# Side-chain swaps in an antibody Fv against a UBP-type domain

The target was a UBP-type domain-containing protein from Percomorphaceae.

Target sequence: LVDPLSWCPHLDAVKPVPPSGIDVFLPCQDCGSDAENWICLTCYQVFCGRYVNEHMVTHGAVSEHPLVLSFSDLSVWCYLNLLPLSILQVL

Starting Fv, with its heavy (H:) and light (L:) chains each numbered sequentially: VH: EVQLVQSGAEVKKPGESLKISCKGSGYTFTTRFLGWVRQMPGKGLEWMGIILPLSSSIRYSPSFQGQVTISADKSISTAYLQWSSLKASDTAMYYCARVNGRPSSFDFWGQGTLVTVSS VL: DIVMTQSPDSLAVSLGERATINCKSSQSILSYEYNEDLLAWYQQKPGQPPKLLIYWASTRASGVPDRFSGSGSGTDFTLTISSLQAEDVAVYYCQQGRVKRYTFGQGTKVEIK

Computed backbone of the complex, before any changes:
Amino acid sequence: LVDPLSWCPHLDAVKPVPPSGIDVFLPCQDCGSDAENWICLTCYQVFCGRYVNEHMVTHGAVSEHPLVLSFSDLSVWCYLNLLPLSILQVL
Amino acid sequence: EVQLVQSGAEVKKPGESLKISCKGSGYTFTTRFLGWVRQMPGKGLEWMGIILPLSSSIRYSPSFQGQVTISADKSISTAYLQWSSLKASDTAMYYCARVNGRPSSFDFWGQGTLVTVSS
Amino acid sequence: DIVMTQSPDSLAVSLGERATINCKSSQSILSYEYNEDLLAWYQQKPGQPPKLLIYWASTRASGVPDRFSGSGSGTDFTLTISSLQAEDVAVYYCQQGRVKRYTFGQGTKVEIK
Repeated sequence: LVDPLSWCPHLDAVKPVPPSGIDVFLPCQDCGSDAENWICLTCYQVFCGRYVNEHMVTHGAVSEHPLVLSFSDLSVWCYLNLLPLSILQVL
Repeated sequence: EVQLVQSGAEVKKPGESLKISCKGSGYTFTTRFLGWVRQMPGKGLEWMGIILPLSSSIRYSPSFQGQVTISADKSISTAYLQWSSLKASDTAMYYCARVNGRPSSFDFWGQGTLVTVSS
Repeated sequence: DIVMTQSPDSLAVSLGERATINCKSSQSILSYEYNEDLLAWYQQKPGQPPKLLIYWASTRASGVPDRFSGSGSGTDFTLTISSLQAEDVAVYYCQQGRVKRYTFGQGTKVEIK
């Protein structure tokens, strides 16, 4: 595994986890796929990855929300830096 | 070193409840998925479900949905498997195992808990 | 569910000879994200928990001897023990883990002939 960074200039965009928590088994809300999904750490919407139907990439482009968490391996990625962060440091 | 230590063997009667445990050490317990696997006497391996302790997200195998409850207590790095009402057909060895997320495989296993349910 | 079918159910092999176990999935188990088949092999000796041998179809887990190798892609996979040793007597299982839904093959018992 890649060692995660301890800091990203876009951490301001991370919002508190909703009271309902995060269900890492949720499907993509646009296409219903349960393969290779991500959750946005700003709005907590769930979308599939670039190798499925690219709905999270599309969401990132439209919303400009920079940080996402993978349900596959729990890595956190910043779209603007393209680098992983630790889930424990973000959440 | 990574260890998963399970609670001891159980002898129970039909209709009784049971909660068995799996304590993880040597790794960050909360950020790794942990699964439960049943092995009936003389039979193969059956996946029952997995949990992510950090978020308490749980997925059950369709065969076990509604039959058992999986849970975890993050404060003591322990996962649980429980039955509200045991059946004789629940007699089996039960393993907990850590999931390695990228390969989606079980890389470390507990020693097993033998559950015997008989009149 | 993805069904995993192993063949043969049992296998008797002379010491030092090759043992070959096949595993077939009912559908693709490829991870698009990692471009790897999510296929694992386990060894279970009598009275012991299973032990991971191979993941991603062909990658040996840490500490697993070189005589164990995995191959295959798509839906057809093979575990090979190139020179069977006495300690390799066990039941071997394949397992798929696509989308974190797991199924195991029925197992293959390997014995000394």

All structures and binding effects described here were computed predictions, and none was measured.

## CDR-L1 and the heavy-chain loops

The first variant made the swap L:Y32P in CDR-L1, where the tyrosine had hydrogen-bonded through its backbone to target E36. Given L:Y32P, the model expected essentially unaltered binding, and the starting design stayed the running best. The proline only grazed target Y51, and L:K100 lost its packing against target F25. Proline has no backbone NH to donate, and the bond to E36 disappeared, apparently at little cost.

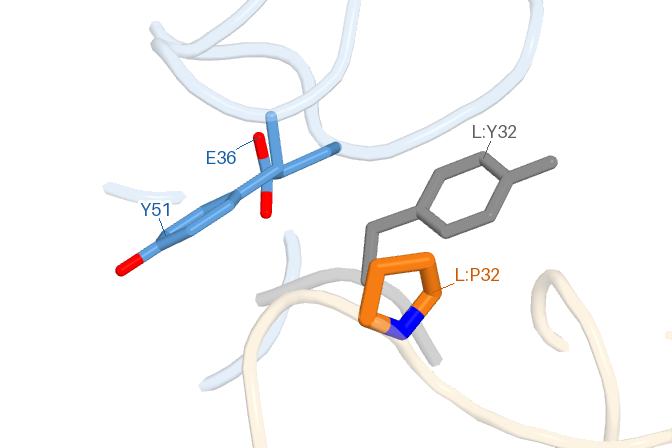
L:Y32P near target E36 and Y51, with the old side chain in gray, the new one in orange and the target's residues in blue. Throughout, dashed lines are the polar contacts of just the one model drawn; the text goes by what most predictions agree on, which may be fewer bonds.

H:S55V, in CDR-H2, replaced a serine that hydrogen-bonded to the backbone of target I22. When the swap was modeled, the complex was stabilized, and this variant became the running best. The valine packed against I22, while neighboring H:L54 gained contact with target L91. Among these nonpolar residues, burying a hydrophobic side chain was probably worth more than the serine's hydrogen bond.

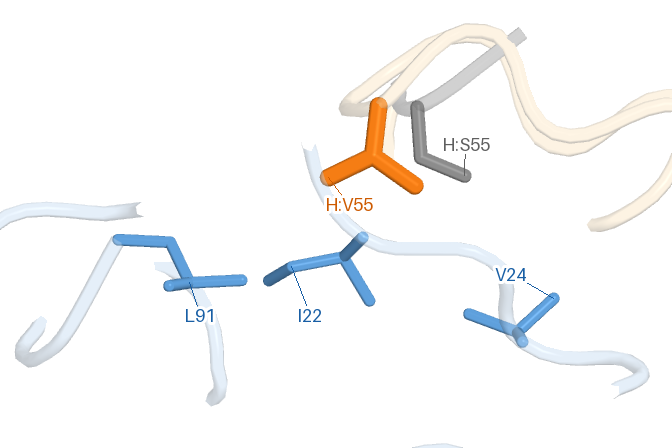
H:S55V beside target I22, V24 and L91.

The next variant combined H:T30I, H:S57M, H:R59Y and H:R102N. H:T30 had only brushed target L88, whereas H:S57 bonded to the backbone of target I22 and V24 and lay against V24 and F25. H:R59 packed against F25, bonded to its backbone and formed a salt bridge with target D34, and H:R102 paired with target D73. This binder was predicted to bind far less avidly than the running best and was dropped. The model could not place it reliably, so no new contacts could be read. Losing a hydroxyl and both acid-paired arginines was a plausible cause, but no swap could be blamed individually.

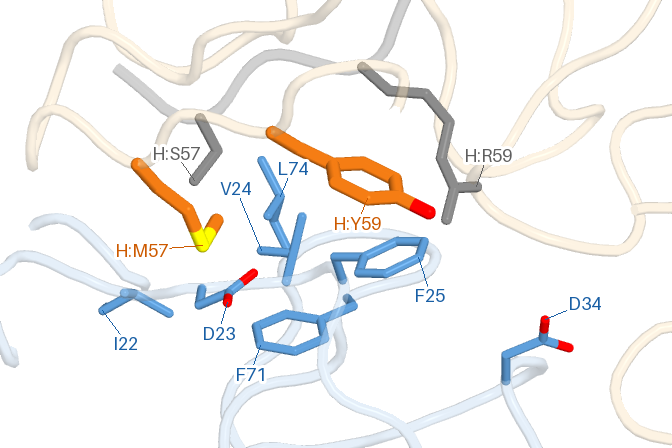
H:S57M and H:R59Y with target I22, D23, V24, F25, D34, F71 and L74.

H:V55Y put an aromatic ring in place of the valine resting on target I22. After the swap, the modeled binder held on about as tightly as the running best, which kept its valine. The tyrosine still packed against I22, but H:T31 and H:L54 lost target I87, and H:L54 also lost target L91. The site seemed to have room for a ring, though its neighbors gave up some packing.

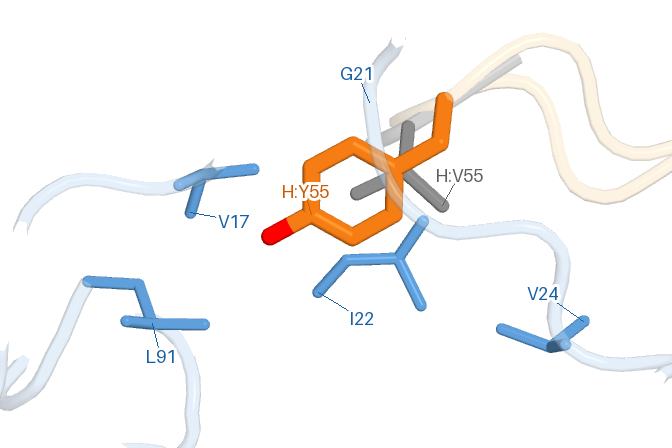
H:V55Y among target V17, G21, I22, V24 and L91.

H:I50D changed a CDR-H2 isoleucine that packed against target F25. Predicted binding was much lower, and the swap was not kept. The aspartate scarcely reached F25. The light chain lost contacts too: L:V99 with target A35, L:K100 with target S72, and the salt bridge from L:R101 to target D34. A carboxylate is costly to strip of water and offers little to a phenyl ring, which likely explained the drop.

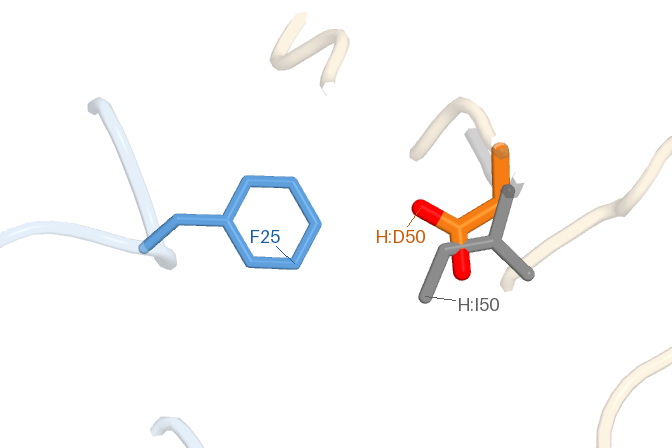
H:I50D next to target F25.

## CDR-L3 and the heavy-chain loops

L:V99A shortened a CDR-L3 side chain that lay against target D34 and A35. Its predicted effect was to strengthen binding, and it joined H:S55V in the running best. The alanine touched the same residues, so the contacts did not explain the gain. Possibly a methyl group fitted against this target loop more comfortably than a branched side chain.

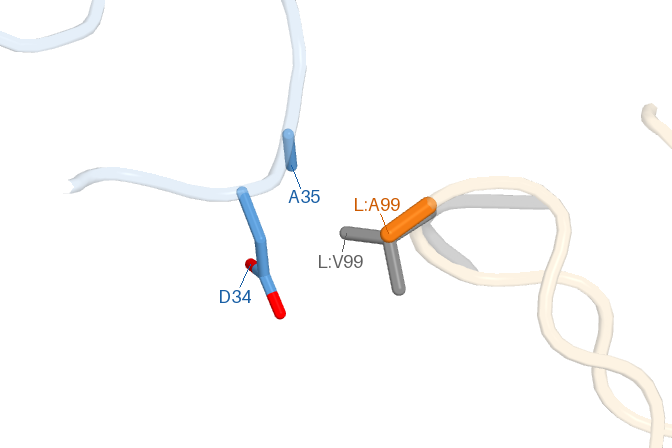
L:V99A against target D34 and A35.

H:T30V exchanged a hydroxyl for a methyl in CDR-H1, where the threonine made only glancing contact with target L88. Given this swap, the model expected much the same binding, so the running best stood. The valine was equally peripheral, and a residue so little buried probably had little to gain from being more hydrophobic.

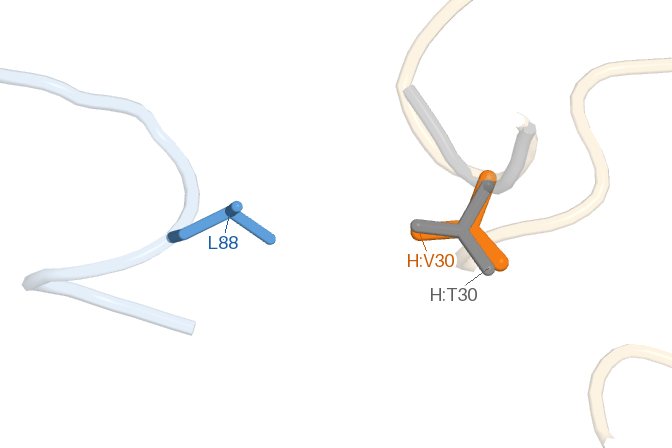
H:T30V near target L88.

H:F33Y, H:S57W, H:I58G and H:G101P were then tried together. H:F33 had packed against target V24, F25 and L74, and H:S57 had its bonds to the backbone of target I22 and V24. H:I58 and H:G101 only skimmed target F25 and S72, respectively. When these swaps were modeled, the complex was destabilized, and none was carried forward.

There were plenty of new contacts. The tryptophan reached target V17, G21, I22, I39, Y44, L69 and F71, and H:G58 bonded backbone to backbone with I22 and V24. H:Y33 bonded to the F71 backbone, and H:P101 met target D73. However, H:Y33 and H:I50 no longer packed against F25, H:L52 lost V24, and H:V55 left I22 for target L91. The new arrangement seemed a poor trade for the established hydrophobic packing, although the individual swaps could not be separated.

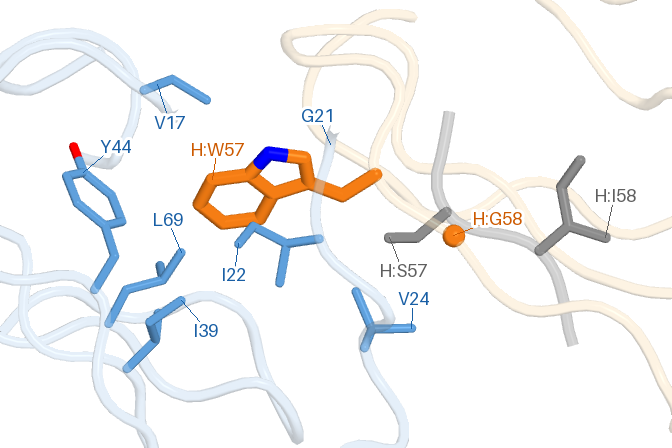
H:S57W and H:I58G with target V17, G21, I22, V24, I39, Y44 and L69.

H:V55F returned to the valine on target I22. The binder with this swap was expected to bind about as avidly as the running best, which was retained. The phenylalanine spread across target I22, V24, L69 and L91. As with tyrosine, a ring was accommodated, but the broader contact brought no clear advantage, perhaps because valine already supplied most of the benefit.

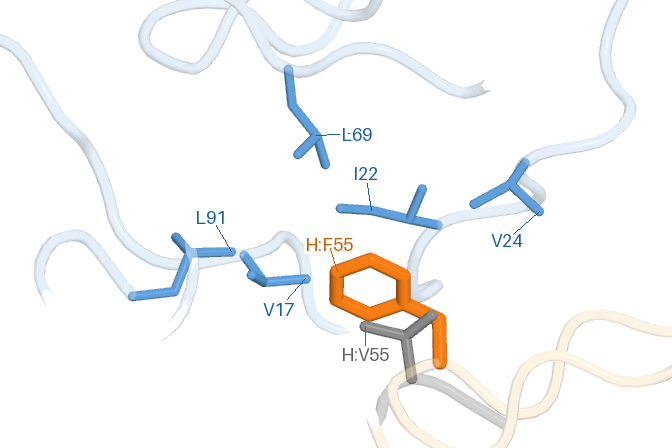
H:V55F among target V17, I22, V24, L69 and L91.

## Around target F25, S72 and D73

L:K100Y replaced a CDR-L3 lysine that packed against target F25 and S72 and hydrogen-bonded to the S72 backbone. After the swap, the modeled binder held on far more loosely than the running best, and the lysine stayed. The tyrosine packed against F25 and target F71 and bonded to the backbone of F71 and S72, while L:E33 gained contacts with target E36 and S72. Meanwhile H:R102 lost its salt bridge to target D73, and L:A99 lost target D34. A flexible, positive side chain may have suited the backbone carbonyls and nearby acids better than a rigid, neutral ring.

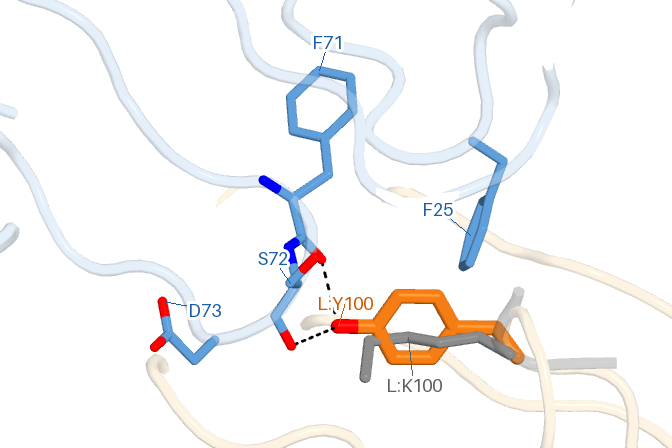
L:K100Y with target F25, F71, S72 and D73.

H:I50D was tried again, now alongside L:V99A, once more replacing the isoleucine on target F25. Computed binding was again much lower, and the running best was unchanged. The aspartate hardly met F25, H:S57 lost its packing on that residue, H:R59 lost its bond to the F25 backbone, and H:R102 no longer packed against target D73. New contacts from H:P103 and L:E33 to target S72 did not compensate. The side effects differed between the two backgrounds, which pointed to the shared change, a charge replacing nonpolar contact with F25, as the likely cause.

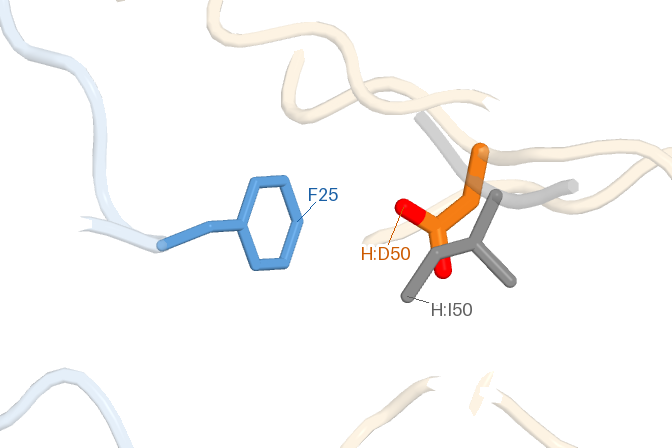
H:I50D beside target F25, in the design carrying L:V99A.

H:G101P, this time alone, changed a CDR-H3 glycine that just brushed target S72. The swap was predicted to leave binding about as it was and was not adopted. The proline packed against target D73, so the loop appeared to tolerate a stiffer backbone without profiting from it. This also made the proline an unlikely sole cause of the earlier combination's decline.

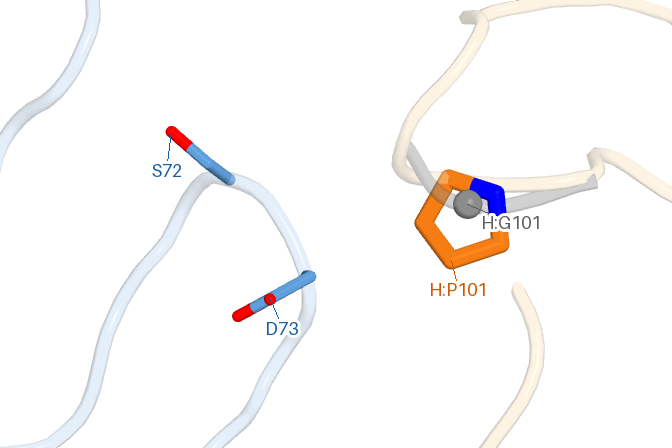
H:G101P near target S72 and D73.

## Loops across both chains

Another variant combined H:V55F, H:P103G, L:Y32P and L:L38H. In the running best, H:V55 packed against target I22, and L:Y32 bonded through its backbone to target E36 and lay against target Y51. Neither H:P103 in CDR-H3 nor L:L38 in CDR-L1 had a lasting contact with the target. Given these swaps, the model expected improved binding, and all four entered the running best.

H:F55 covered target I22, V24, I87 and L91. H:G103 grazed target S72, L:P32 lightly touched E36 and Y51, and L:H38 made no stable contact. L:E33 gained packing on E36 and a bond to S72, and L:K100 added a bond to the backbone of target F71. In exchange, H:T31 lost I87, H:F33 lost target L74, and H:R59 lost its bond to the backbone of target F25. H:V55F and L:Y32P had each been neutral alone, so the gain could have come from the other swaps or from the combination.

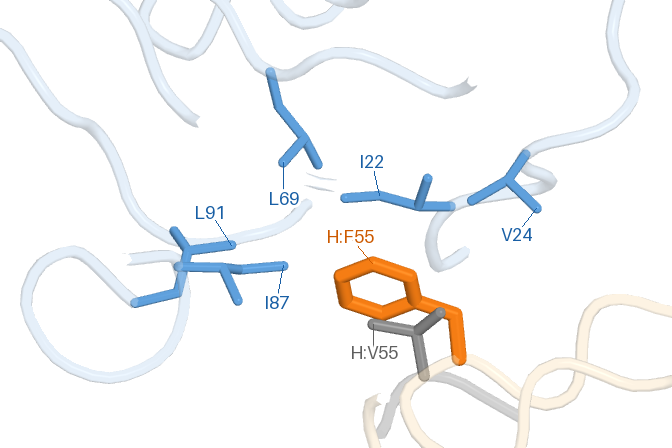
H:V55F with target I22, V24, L69, I87 and L91.

H:F55A cut back the ring spanning target I22, V24, I87 and L91. When it was modeled, the complex was destabilized, so the phenylalanine remained. The alanine barely reached I22, and H:T31 lost target L88. Together with the serine, valine and tyrosine results, this suggested that the site needed a hydrophobic side chain of at least valine's size.

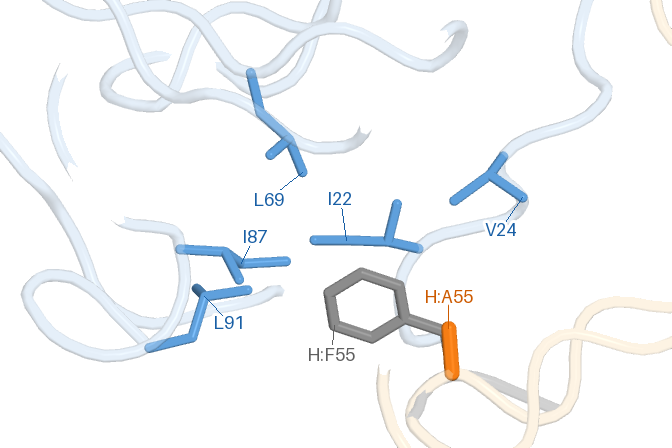
H:F55A facing target I22, V24, L69, I87 and L91.

H:T31D, H:L34I, L:E36K and L:K100Y came next as a group. H:T31 had packed against target L88, and L:K100 lay against target F25 while bonding to the backbone of target F71 and S72. H:L34 and L:E36 had no consistent target contact. This binder was expected to bind less avidly than the running best and was set aside.

H:D31 merely skimmed target L74, and both H:L54 and H:F55 lost target I87, though H:F55 gained target L69. H:I34 and L:K36 still made no steady contact. L:Y100 reproduced the lysine's contacts, and H:R102 formed a salt bridge with target D73. Tyrosine at L:100 had thus accompanied a predicted loss both with and without that bridge, although here an acid near the hydrophobic helix could also have contributed.

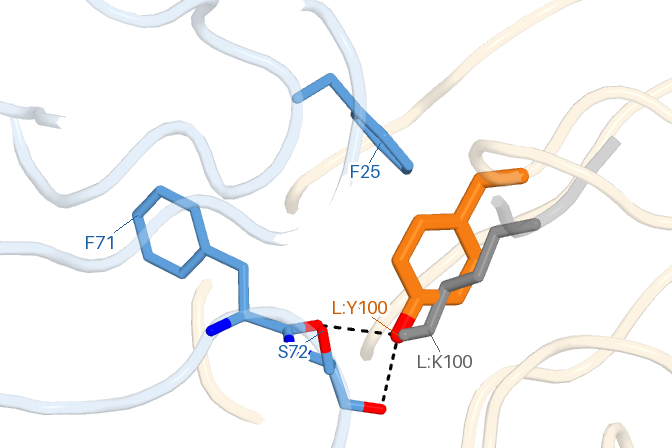
L:K100Y with target F25, F71 and S72.

A further variant carried H:F33N, H:S57R, H:G101K and L:R101G. H:F33 had packed against target V24 and F25, and H:S57 bonded to the backbone of target I22 and V24 while lying against D23, V24 and F25. H:G101 lightly touched target S72 and D73, and L:R101 formed the salt bridge to target D34. After these swaps, the binder was predicted to hold on far more loosely than the running best, and they were discarded. No trustworthy binding arrangement emerged. Removing an aromatic contact and a salt bridge while crowding the serine's site could have been responsible, but the effects were not isolated.

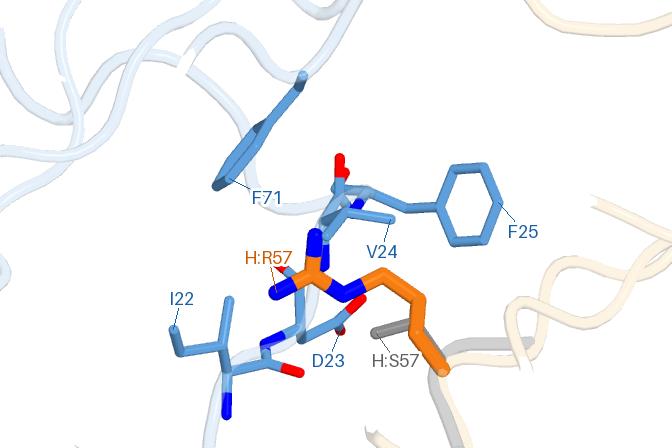
H:S57R laid onto the earlier design's pose, with target I22, D23, V24, F25 and F71.

## What the target wants from a binder

The best design overall differed from the start by H:S55F, H:P103G, L:Y32P, L:L38H and L:V99A. It was predicted to bind far better than the starting Fv, with a confidently modeled interface.

Final sequence: VH: EVQLVQSGAEVKKPGESLKISCKGSGYTFTTRFLGWVRQMPGKGLEWMGIILPLFSSIRYSPSFQGQVTISADKSISTAYLQWSSLKASDTAMYYCARVNGRGSSFDFWGQGTLVTVSS VL: DIVMTQSPDSLAVSLGERATINCKSSQSILSPEYNEDHLAWYQQKPGQPPKLLIYWASTRASGVPDRFSGSGSGTDFTLTISSLQAEDVAVYYCQQGRAKRYTFGQGTKVEIK

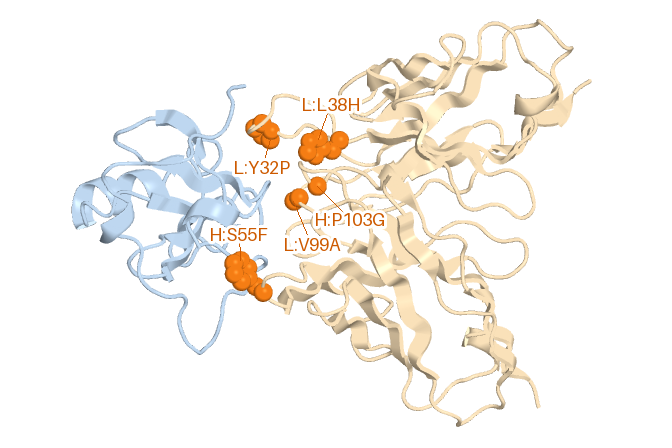
The whole final complex, with the target in pale blue, the binder in pale orange and the side chains that differ from the start as orange spheres.

The predictions favored hydrophobic cover over target I22, V24, F25, L74, I87 and L91, supplied by H:F33, H:I50, H:L52, H:L54 and H:F55. The clearest preferences were for isoleucine over aspartate at H:50 and for a substantial nonpolar side chain at H:55, where valine, phenylalanine and tyrosine were comparable. Serine at H:57 bonded to the target backbone, and every variant that enlarged it fared worse, though always in company with other swaps.

On the light chain, the predictions favored a small alanine at L:99 against target A35 and lysine at L:100, between target F25 and the backbone of F71 and S72. L:R101 paired with target D34, and L:E33 and L:Y34 bonded to target S72 and D73, although none of these three was tested alone. The predictions argued against an acid beside F25, serine or alanine at H:55, tyrosine at L:100, and removing several polar anchors at once. A wider set of contacts did not by itself improve predicted binding.